The target is a FAS1-like dehydratase domain-containing protein from Bacillaceae.

Target sequence: MELLVGLKTEEIEVTVTEEMIQTYLKAIGEISSIGEGEAPITFLMTFWQKIKIPWLQCYEGFIHGEQMFELREPICAGSSYLCSISLTKRTRKRNLEFLVHTLTISNEGKLIGKATSTLIRKIA

Starting nanobody, numbered sequentially along the chain: DVQLVESGGGSVQAGGSLRLSCAASGRSVKIFYMAWFRQAPGKEREFVVAIDTIGGSTSYADSVKGRFTISVDNAKDTVYLQMNSLKPEDTAVYYCAAVGFNFGVFQFSKYWGLGTQVTVSS

Backbone model:
């Protein structure tokens, strides 16, 4: 598949449960008293794991550069979110290529949050 | 891969203070979460404190609340642990831990430092 800015995955629906949040918190070693039913902002990366990206099936050789998060409302247990990932920027500088992907999550048509990852690879 | 480097350990008398630091380096993984654990002689490793390096949320073990404070320098992926009112029972090897998303294997990955000794004398 040719890499063009604007490529977007299919949208998937993720229903967030208290168990999902607690499993994430346990996996990262946090025994937190955070948010009865609320997830930390880094939880957004768990949505990334659920989305198949047709043009990016192998991450070997990539360096994870900048990572940004935007969260406009809390992610809550019991809510469902529509999620997709887009290739939002592609630049080349010398022998490096920078691919910027943005995960977007929404609820009932409203933008809830974004996770933006810059992936860097060497090109010949 | 990620390398964690602890510093600031040493010996102090009870009631004293120490400041530990942990710097994360590596370009394949972005660190989202950093924590301190400790292991006293003959005991299992136990949780001390953690911080979400993005949102700044903290979590402290009950045994250190009010005495220890964690902070982060996001520009350097470095966390600090200010330890005040130290007690002999705080004597342990303190380990830095980090969690990030490793795109090389497309998973959250956990990393450990080699540890730094803290000794609190009566």
């Amino acid at each position: 598949m040719e890499l063009l800015v604007g490529l977007k995955t299919e949208e998937i629906e993720v229903t967030v449960t208290e168990e999902m949040i607690q499993t994430y918190l346990k996996a990262i070693g946090e025994i937190s008293s955070i948010g009865e039913g609320e997830a930390p902002i880094t939880f957004l990366m768990t949505f990334w794991q659920k989305i198949k990206i047709p043009w990016l099936q192998c991450y070997e050789g990539f360096i994870h550069g900048e990572q940004m998060f935007e969260l406009r409302e809390p992610i809550c247990a019991g809510s469902s979110y529509l999620c997709s990932i887009s290739l939002t920027k592609r630049t080349r500088k010398r022998n490096l290529e920078f691919l910027v992907h943005t995960l977007t999550i929404s609820n009932e048509g409203k933008l809830i949050g974004k996770a933006t990852s810059t992936l860097i690879r060497k090109i010949a | 891969d990620v390398q964690l480097v602890e510093s600031g350990g040493g010996s102090v008398q009870a009631g004293g203070s120490l400041r530990l630091s942990c710097a994360a380096s590596g370009r394949s993984v972005k660190i989202f979460y950093m924590a301190w654990f400790r292991q006293a002689p003959g005991k299992e490793r136990e949780f001390v404190v953690a911080i979400d390096t993005i949102g700044g949320s903290t979590s402290y073990a009950d045994s250190v609340k009010g005495r220890f404070t964690i902070s982060v320098d996001n520009a350097k992926d470095t966390v600090y642990l200010q330890m005040n009112s130290l007690k002999p029972e705080d004597t342990a090897v303190y380990y830095c831990a980090a969690v990030g998303f490793n795109f090389g294997v497309f998973q959250f990955s956990k990393y450990w430092g080699l540890g730094t000794q803290v000794t609190v004398s009566s």

All complexes described here were modeled, and every binding outcome is a prediction drawn from them rather than a measurement.

The first design, F106->L + Q107->Y in CDR3, was expected to help greatly and became the incumbent. Leucine kept the phenylalanine's contacts with target W48, Q49 and Y59 and added a backbone hydrogen bond to Q49. Position 107 stayed peripheral, grazing target Q49 and now A27. Elsewhere, binder Y33 reached target S32, and binder F37 and A97 met target I31. The smaller leucine may have let the loop settle, though neither substitution was tested alone.

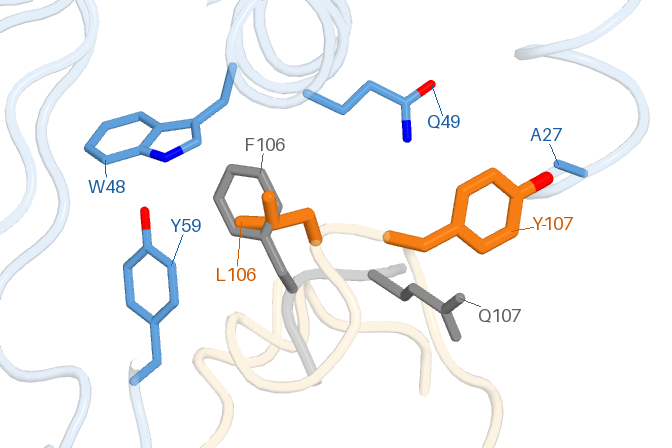
F106->L + Q107->Y near target A27, W48, Q49 and Y59, with old side chains gray, new ones orange and target residues blue. Throughout, dashed lines are the polar contacts of just the one model drawn; the text follows the consensus of the predictions, so the two can differ.

A97->V, at the base of CDR3, was predicted to be very harmful. Alanine had rested against target I31, and with valine the complex could not be modeled reliably. Two extra methyl groups probably exceeded the room available.

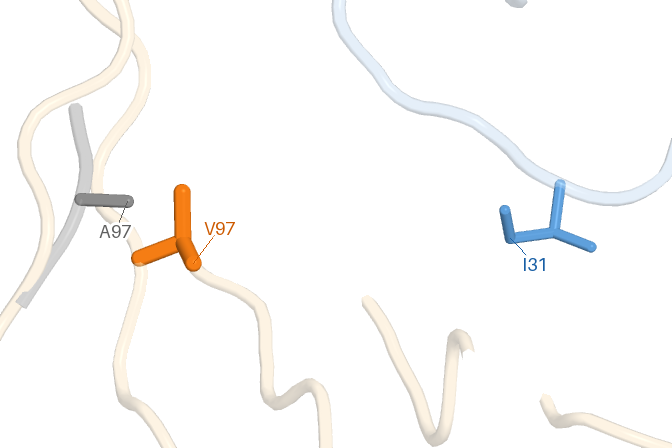
A97->V beside target I31.

S59->Q + F101->L was expected to hurt badly. In CDR2, S59 had hydrogen-bonded to target S33, while F101 in CDR3 lay against target M45. No dependable binding mode emerged, leaving open whether the longer polar residue or the missing ring mattered more.

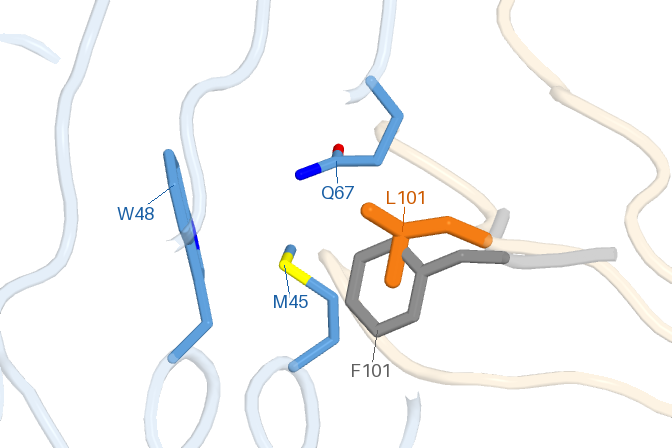
F101->L with target M45, W48 and Q67.

For Y33->A + F103->I, the prediction was harmful. Y33 in CDR1 had covered target I28, S32, I34 and T42 and hydrogen-bonded to T42, and alanine sustained none of this. In CDR3, I103 kept target Y59, H64 and L119 but exchanged W48 for F62. Removing the tyrosine seemed the likelier cause.

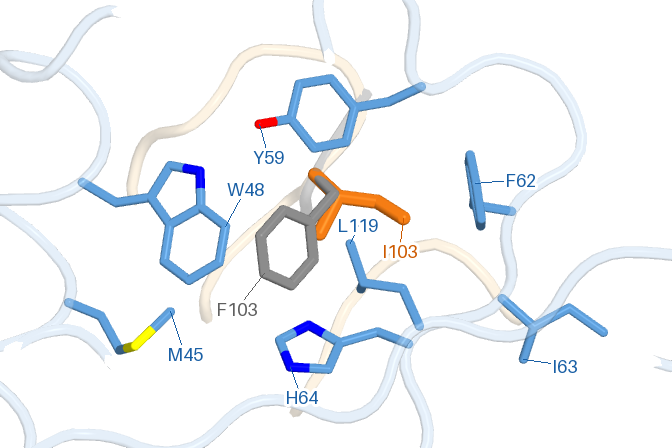
F103->I among target W48, Y59, F62, H64 and L119.

V99->M + F103->Y was predicted to be strongly harmful. V99 in CDR3 had fitted against target I28 and I31, and F103 had occupied the largely nonpolar site around target W48, Y59, H64 and L119. The new pose was too uncertain to read, but either a longer chain or a buried hydroxyl could have disturbed the fit.

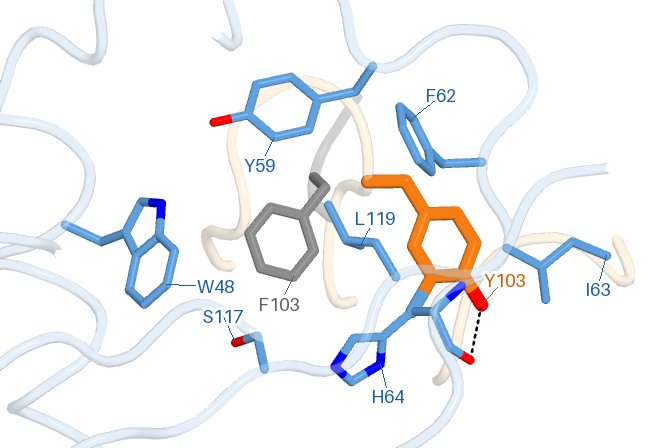
F103->Y near target W48, Y59, H64 and L119.

F103->L was expected to help, and it joined the incumbent. Leucine gave up target W48 but kept Y59, H64 and L119, while binder K30 gained a hydrogen bond to the backbone of target G65. A smaller hydrophobe apparently filled the site adequately and let CDR1 sit closer to the neighboring strand.

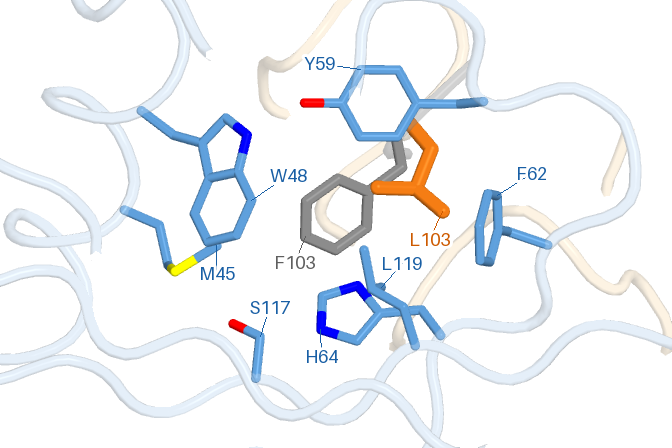
F103->L among target W48, Y59, H64 and L119.

M34->R + L103->F was predicted to be harmful. M34 in CDR1 had only brushed target I31, and arginine found no lasting partner. Phenylalanine recovered target W48, but despite new CDR1 contacts, binder K30 lost its bond to target G65. This mirrored the previous design, although arginine at a normally inward-facing position may have added to the cost.

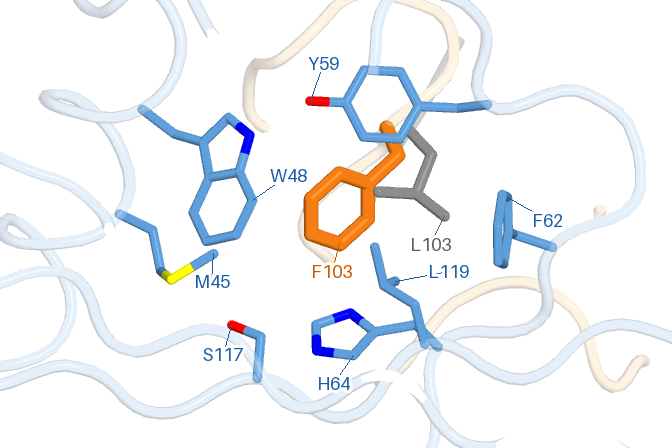
L103->F among target W48, Y59, H64 and L119.

The CDR1 pair S28->V + Y33->F was expected to hurt severely, and it yielded no credible complex. S28 had scarcely reached target F62, whereas Y33 was well embedded and hydrogen-bonded to target T42. Loss of its hydroxyl was a plausible explanation, as was a change in loop shape from the branched valine.

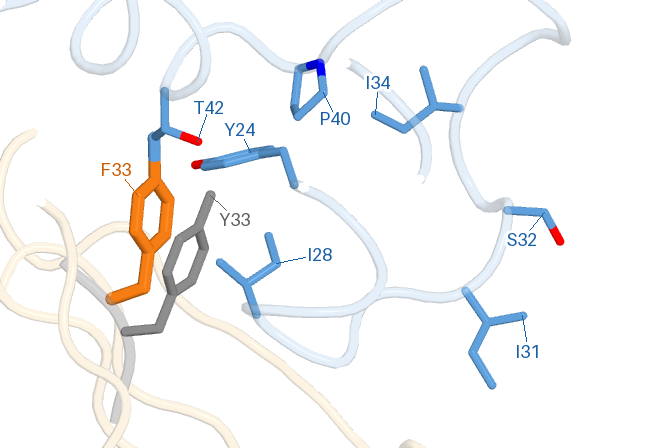
Y33->F with target I28, S32, I34 and T42.

A50->N + F108->L was predicted to be helpful and gave the next incumbent. In CDR2, alanine had merely skirted target I31, S32 and S33, whereas asparagine hydrogen-bonded to S33 and to the backbones of the other two. In CDR3, L108 kept target Y24 but relinquished I28, M45 and T46, and binder K110 formed a salt bridge with target E30. An amide suits exposed backbone groups, and the new polar contacts may have outweighed the lost packing, but the credit belonged to the pair.

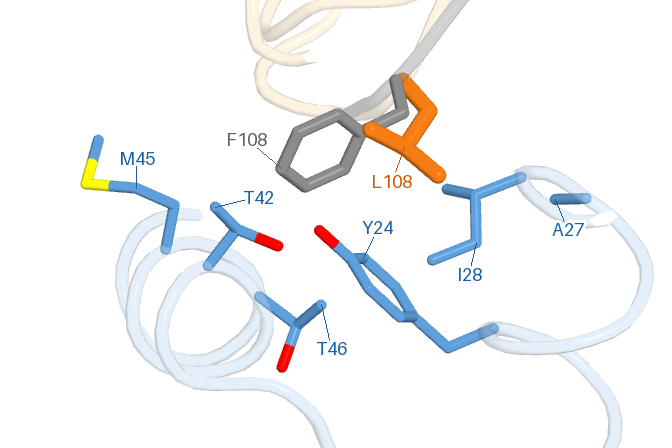
F108->L near target Y24, I28, M45 and T46.

M34->F + L103->V was predicted to be harmless but no improvement, and was set aside. Position 34 remained marginal to target I31. Valine held target Y59 and L119 without the leucine's reach to F62 and H64, and binder K30 lost its bond to target G65. The site seemed to tolerate a shorter aliphatic residue, at least in this pairing.

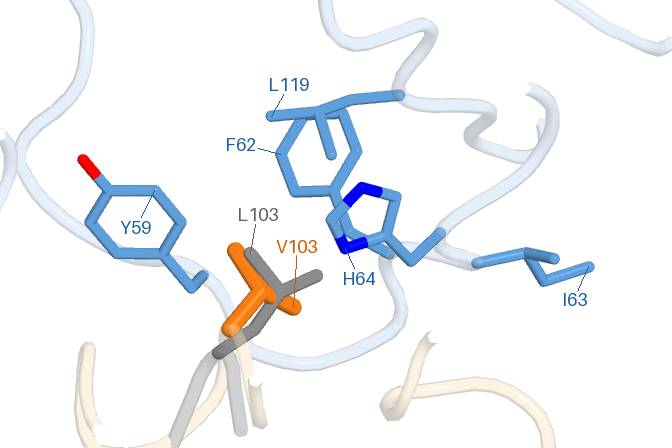
L103->V with target Y59, F62, H64 and L119.

Y107->F was expected neither to help nor to hurt, so tyrosine stayed. It had leaned on target T46, whereas phenylalanine only skimmed target Q49. Neither that contact nor the hydroxyl appeared important.

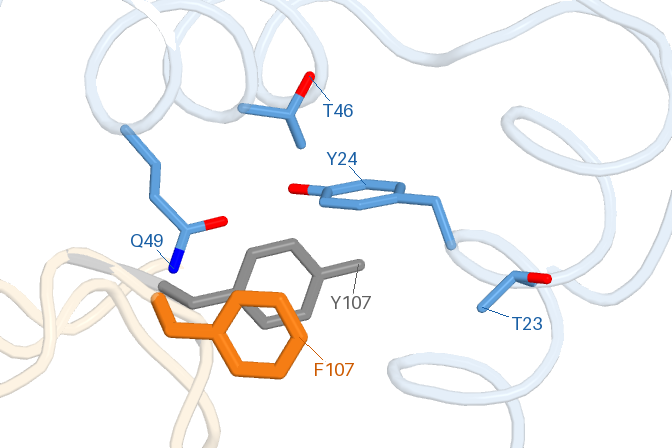
Y107->F near target T46 and Q49.

K30->R in CDR1 was also predicted to be harmless, without a gain that would displace the incumbent. Arginine lay along target H64 and Q67 as lysine had, but missed the backbone of G65. Either long basic chain seemed to serve, and that hydrogen bond looked dispensable.

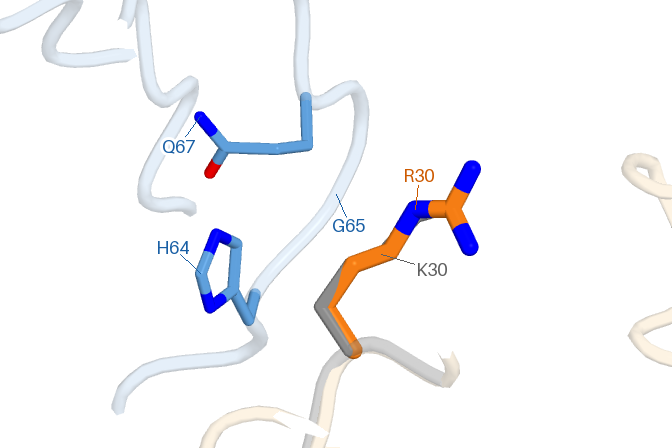
K30->R beside target H64, G65 and Q67.

F32->L + Y33->D was expected to hurt a great deal. In CDR1, L32 retained target T42 and F69 but lost M45. D33 hydrogen-bonded to target S32 but abandoned I28, I34 and T42, and binder N50 lost its own bond to S32. A short, charged residue was probably a poor replacement for a ring among isoleucines, though the leucine may have contributed.

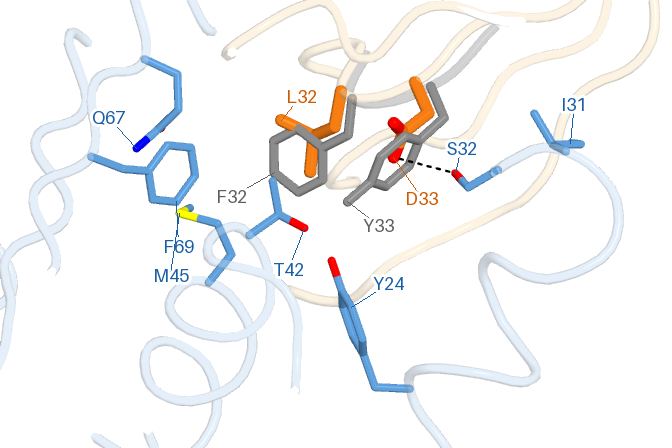
F32->L + Y33->D with target S32, T42, M45 and F69.

With F32->Y + Y107->D, the predicted effect was harmless but no better, and neither substitution was kept. Y32 held target T42 and F69 while losing M45, and D107 left target T46 for a glancing contact with Q49. The bond from binder K30 to target G65 and the salt bridge from binder K110 to target E30 both disappeared, suggesting that neither was essential.

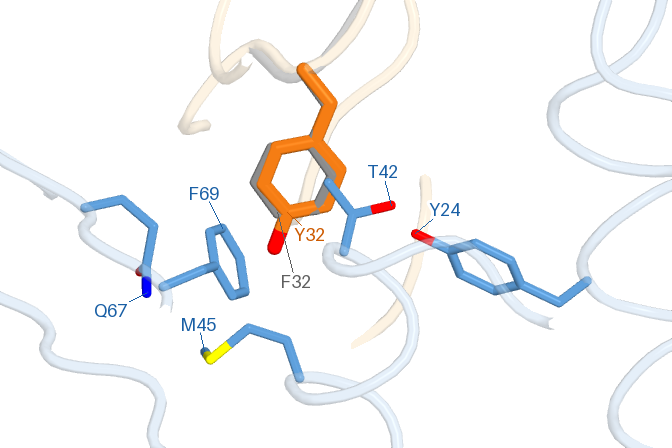
F32->Y near target T42, M45 and F69.

F101->L on its own was expected to hurt. The ring had pressed against target M45 and W48, whereas leucine only grazed M45 and H64. The salt bridge to target E30 also went, but that loss had been tolerated before, so the missing aromatic surface was the more likely cause.

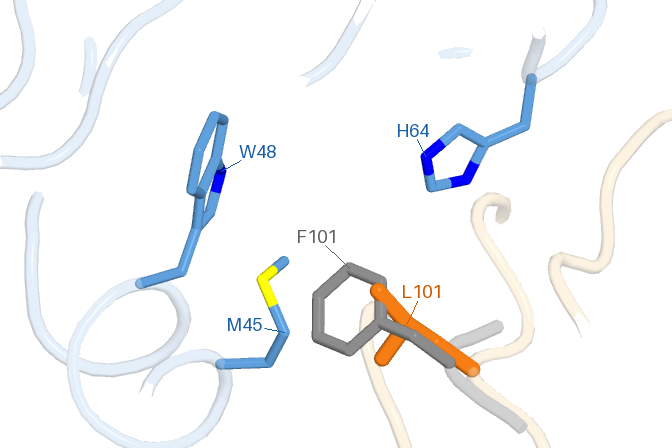
F101->L with target M45, W48 and H64.

A98->Y + L108->E in CDR3 was predicted to be highly harmful, and the binder could not be placed with any certainty. A98 had lain at the fringe of target I31, and L108 against target Y24. Crowding at the loop's base or a charge on a nonpolar patch could each have been responsible.

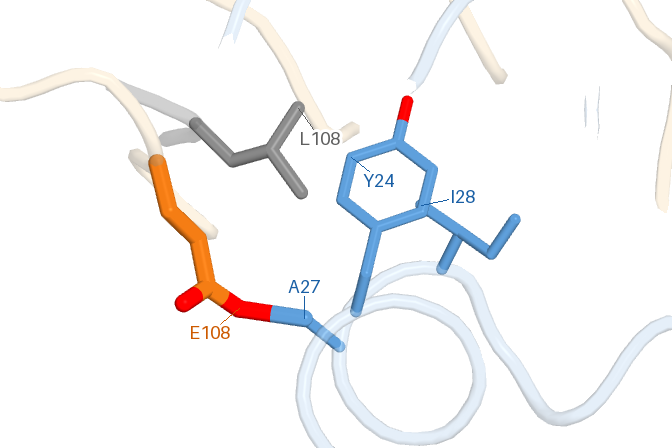
L108->E near target Y24, A27 and I28.

Y107->E was expected to leave binding essentially unchanged, and the incumbent stood. Glutamate lost target T46 and made only slight contact with Q49. Acceptance of both rings and acids suggested that this position faced mostly solvent.

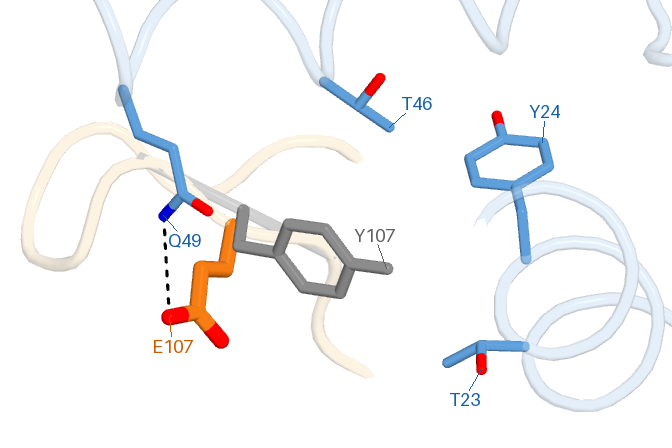
Y107->E near target T46 and Q49.

F32->Q + V99->L was predicted to be very harmful and produced no trustworthy complex. F32 had covered target T42, M45 and F69, and V99 had sat against target I28 and I31. Glutamine may have been too polar or leucine too large. Both enlargements of V99 fared badly, though each came with another substitution.

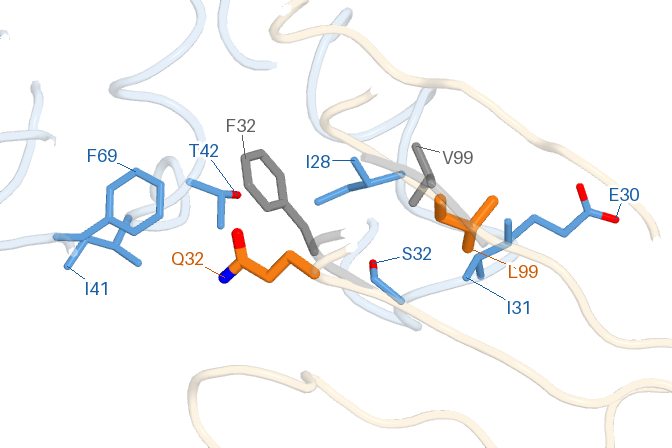
F32->Q + V99->L, overlaid on the incumbent's pose, with target I28, I31, T42 and F69.

The best design overall carried A50->N + F103->L + F106->L + Q107->Y + F108->L. It had a confidently modeled interface and was predicted to bind far better than the starting nanobody.

Final sequence: DVQLVESGGGSVQAGGSLRLSCAASGRSVKIFYMAWFRQAPGKEREFVVNIDTIGGSTSYADSVKGRFTISVDNAKDTVYLQMNSLKPEDTAVYYCAAVGFNLGVLYLSKYWGLGTQVTVSS

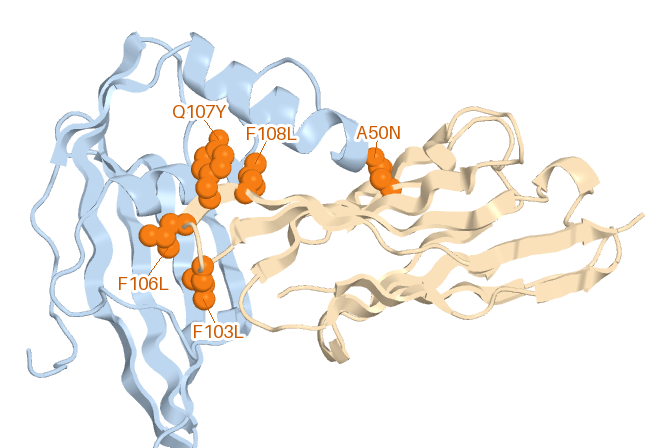
The final complex, with the target pale blue, the binder pale orange and side chains that differ from the start as orange spheres.

For this target, the predictions favored a largely hydrophobic interface with carefully sized side chains. Binder F101 needed its ring against target M45 and W48, whereas leucine outperformed phenylalanine at 103, beside target Y59, H64 and L119. Leucines at 106, against target W48, Q49 and Y59, and at 108, against target Y24, each arrived in a beneficial pair. So did binder N50, whose amide bonded to target I31, S32 and S33.

In CDR1, the models supported an aromatic residue at 32, facing target T42 and F69, and tyrosine at 33, covering target I28 and I34 and hydrogen-bonding to T42. Near target I28 and I31, they favored the compact binder residues A97 and V99. Position 107 was permissive, and position 30 accepted lysine or arginine. The substitutions predicted to be best avoided were enlarging A97 and shrinking F101 and, on evidence from pairs only, replacing Y33, enlarging A98 or V99, or introducing glutamine at 32 or an acid at 108.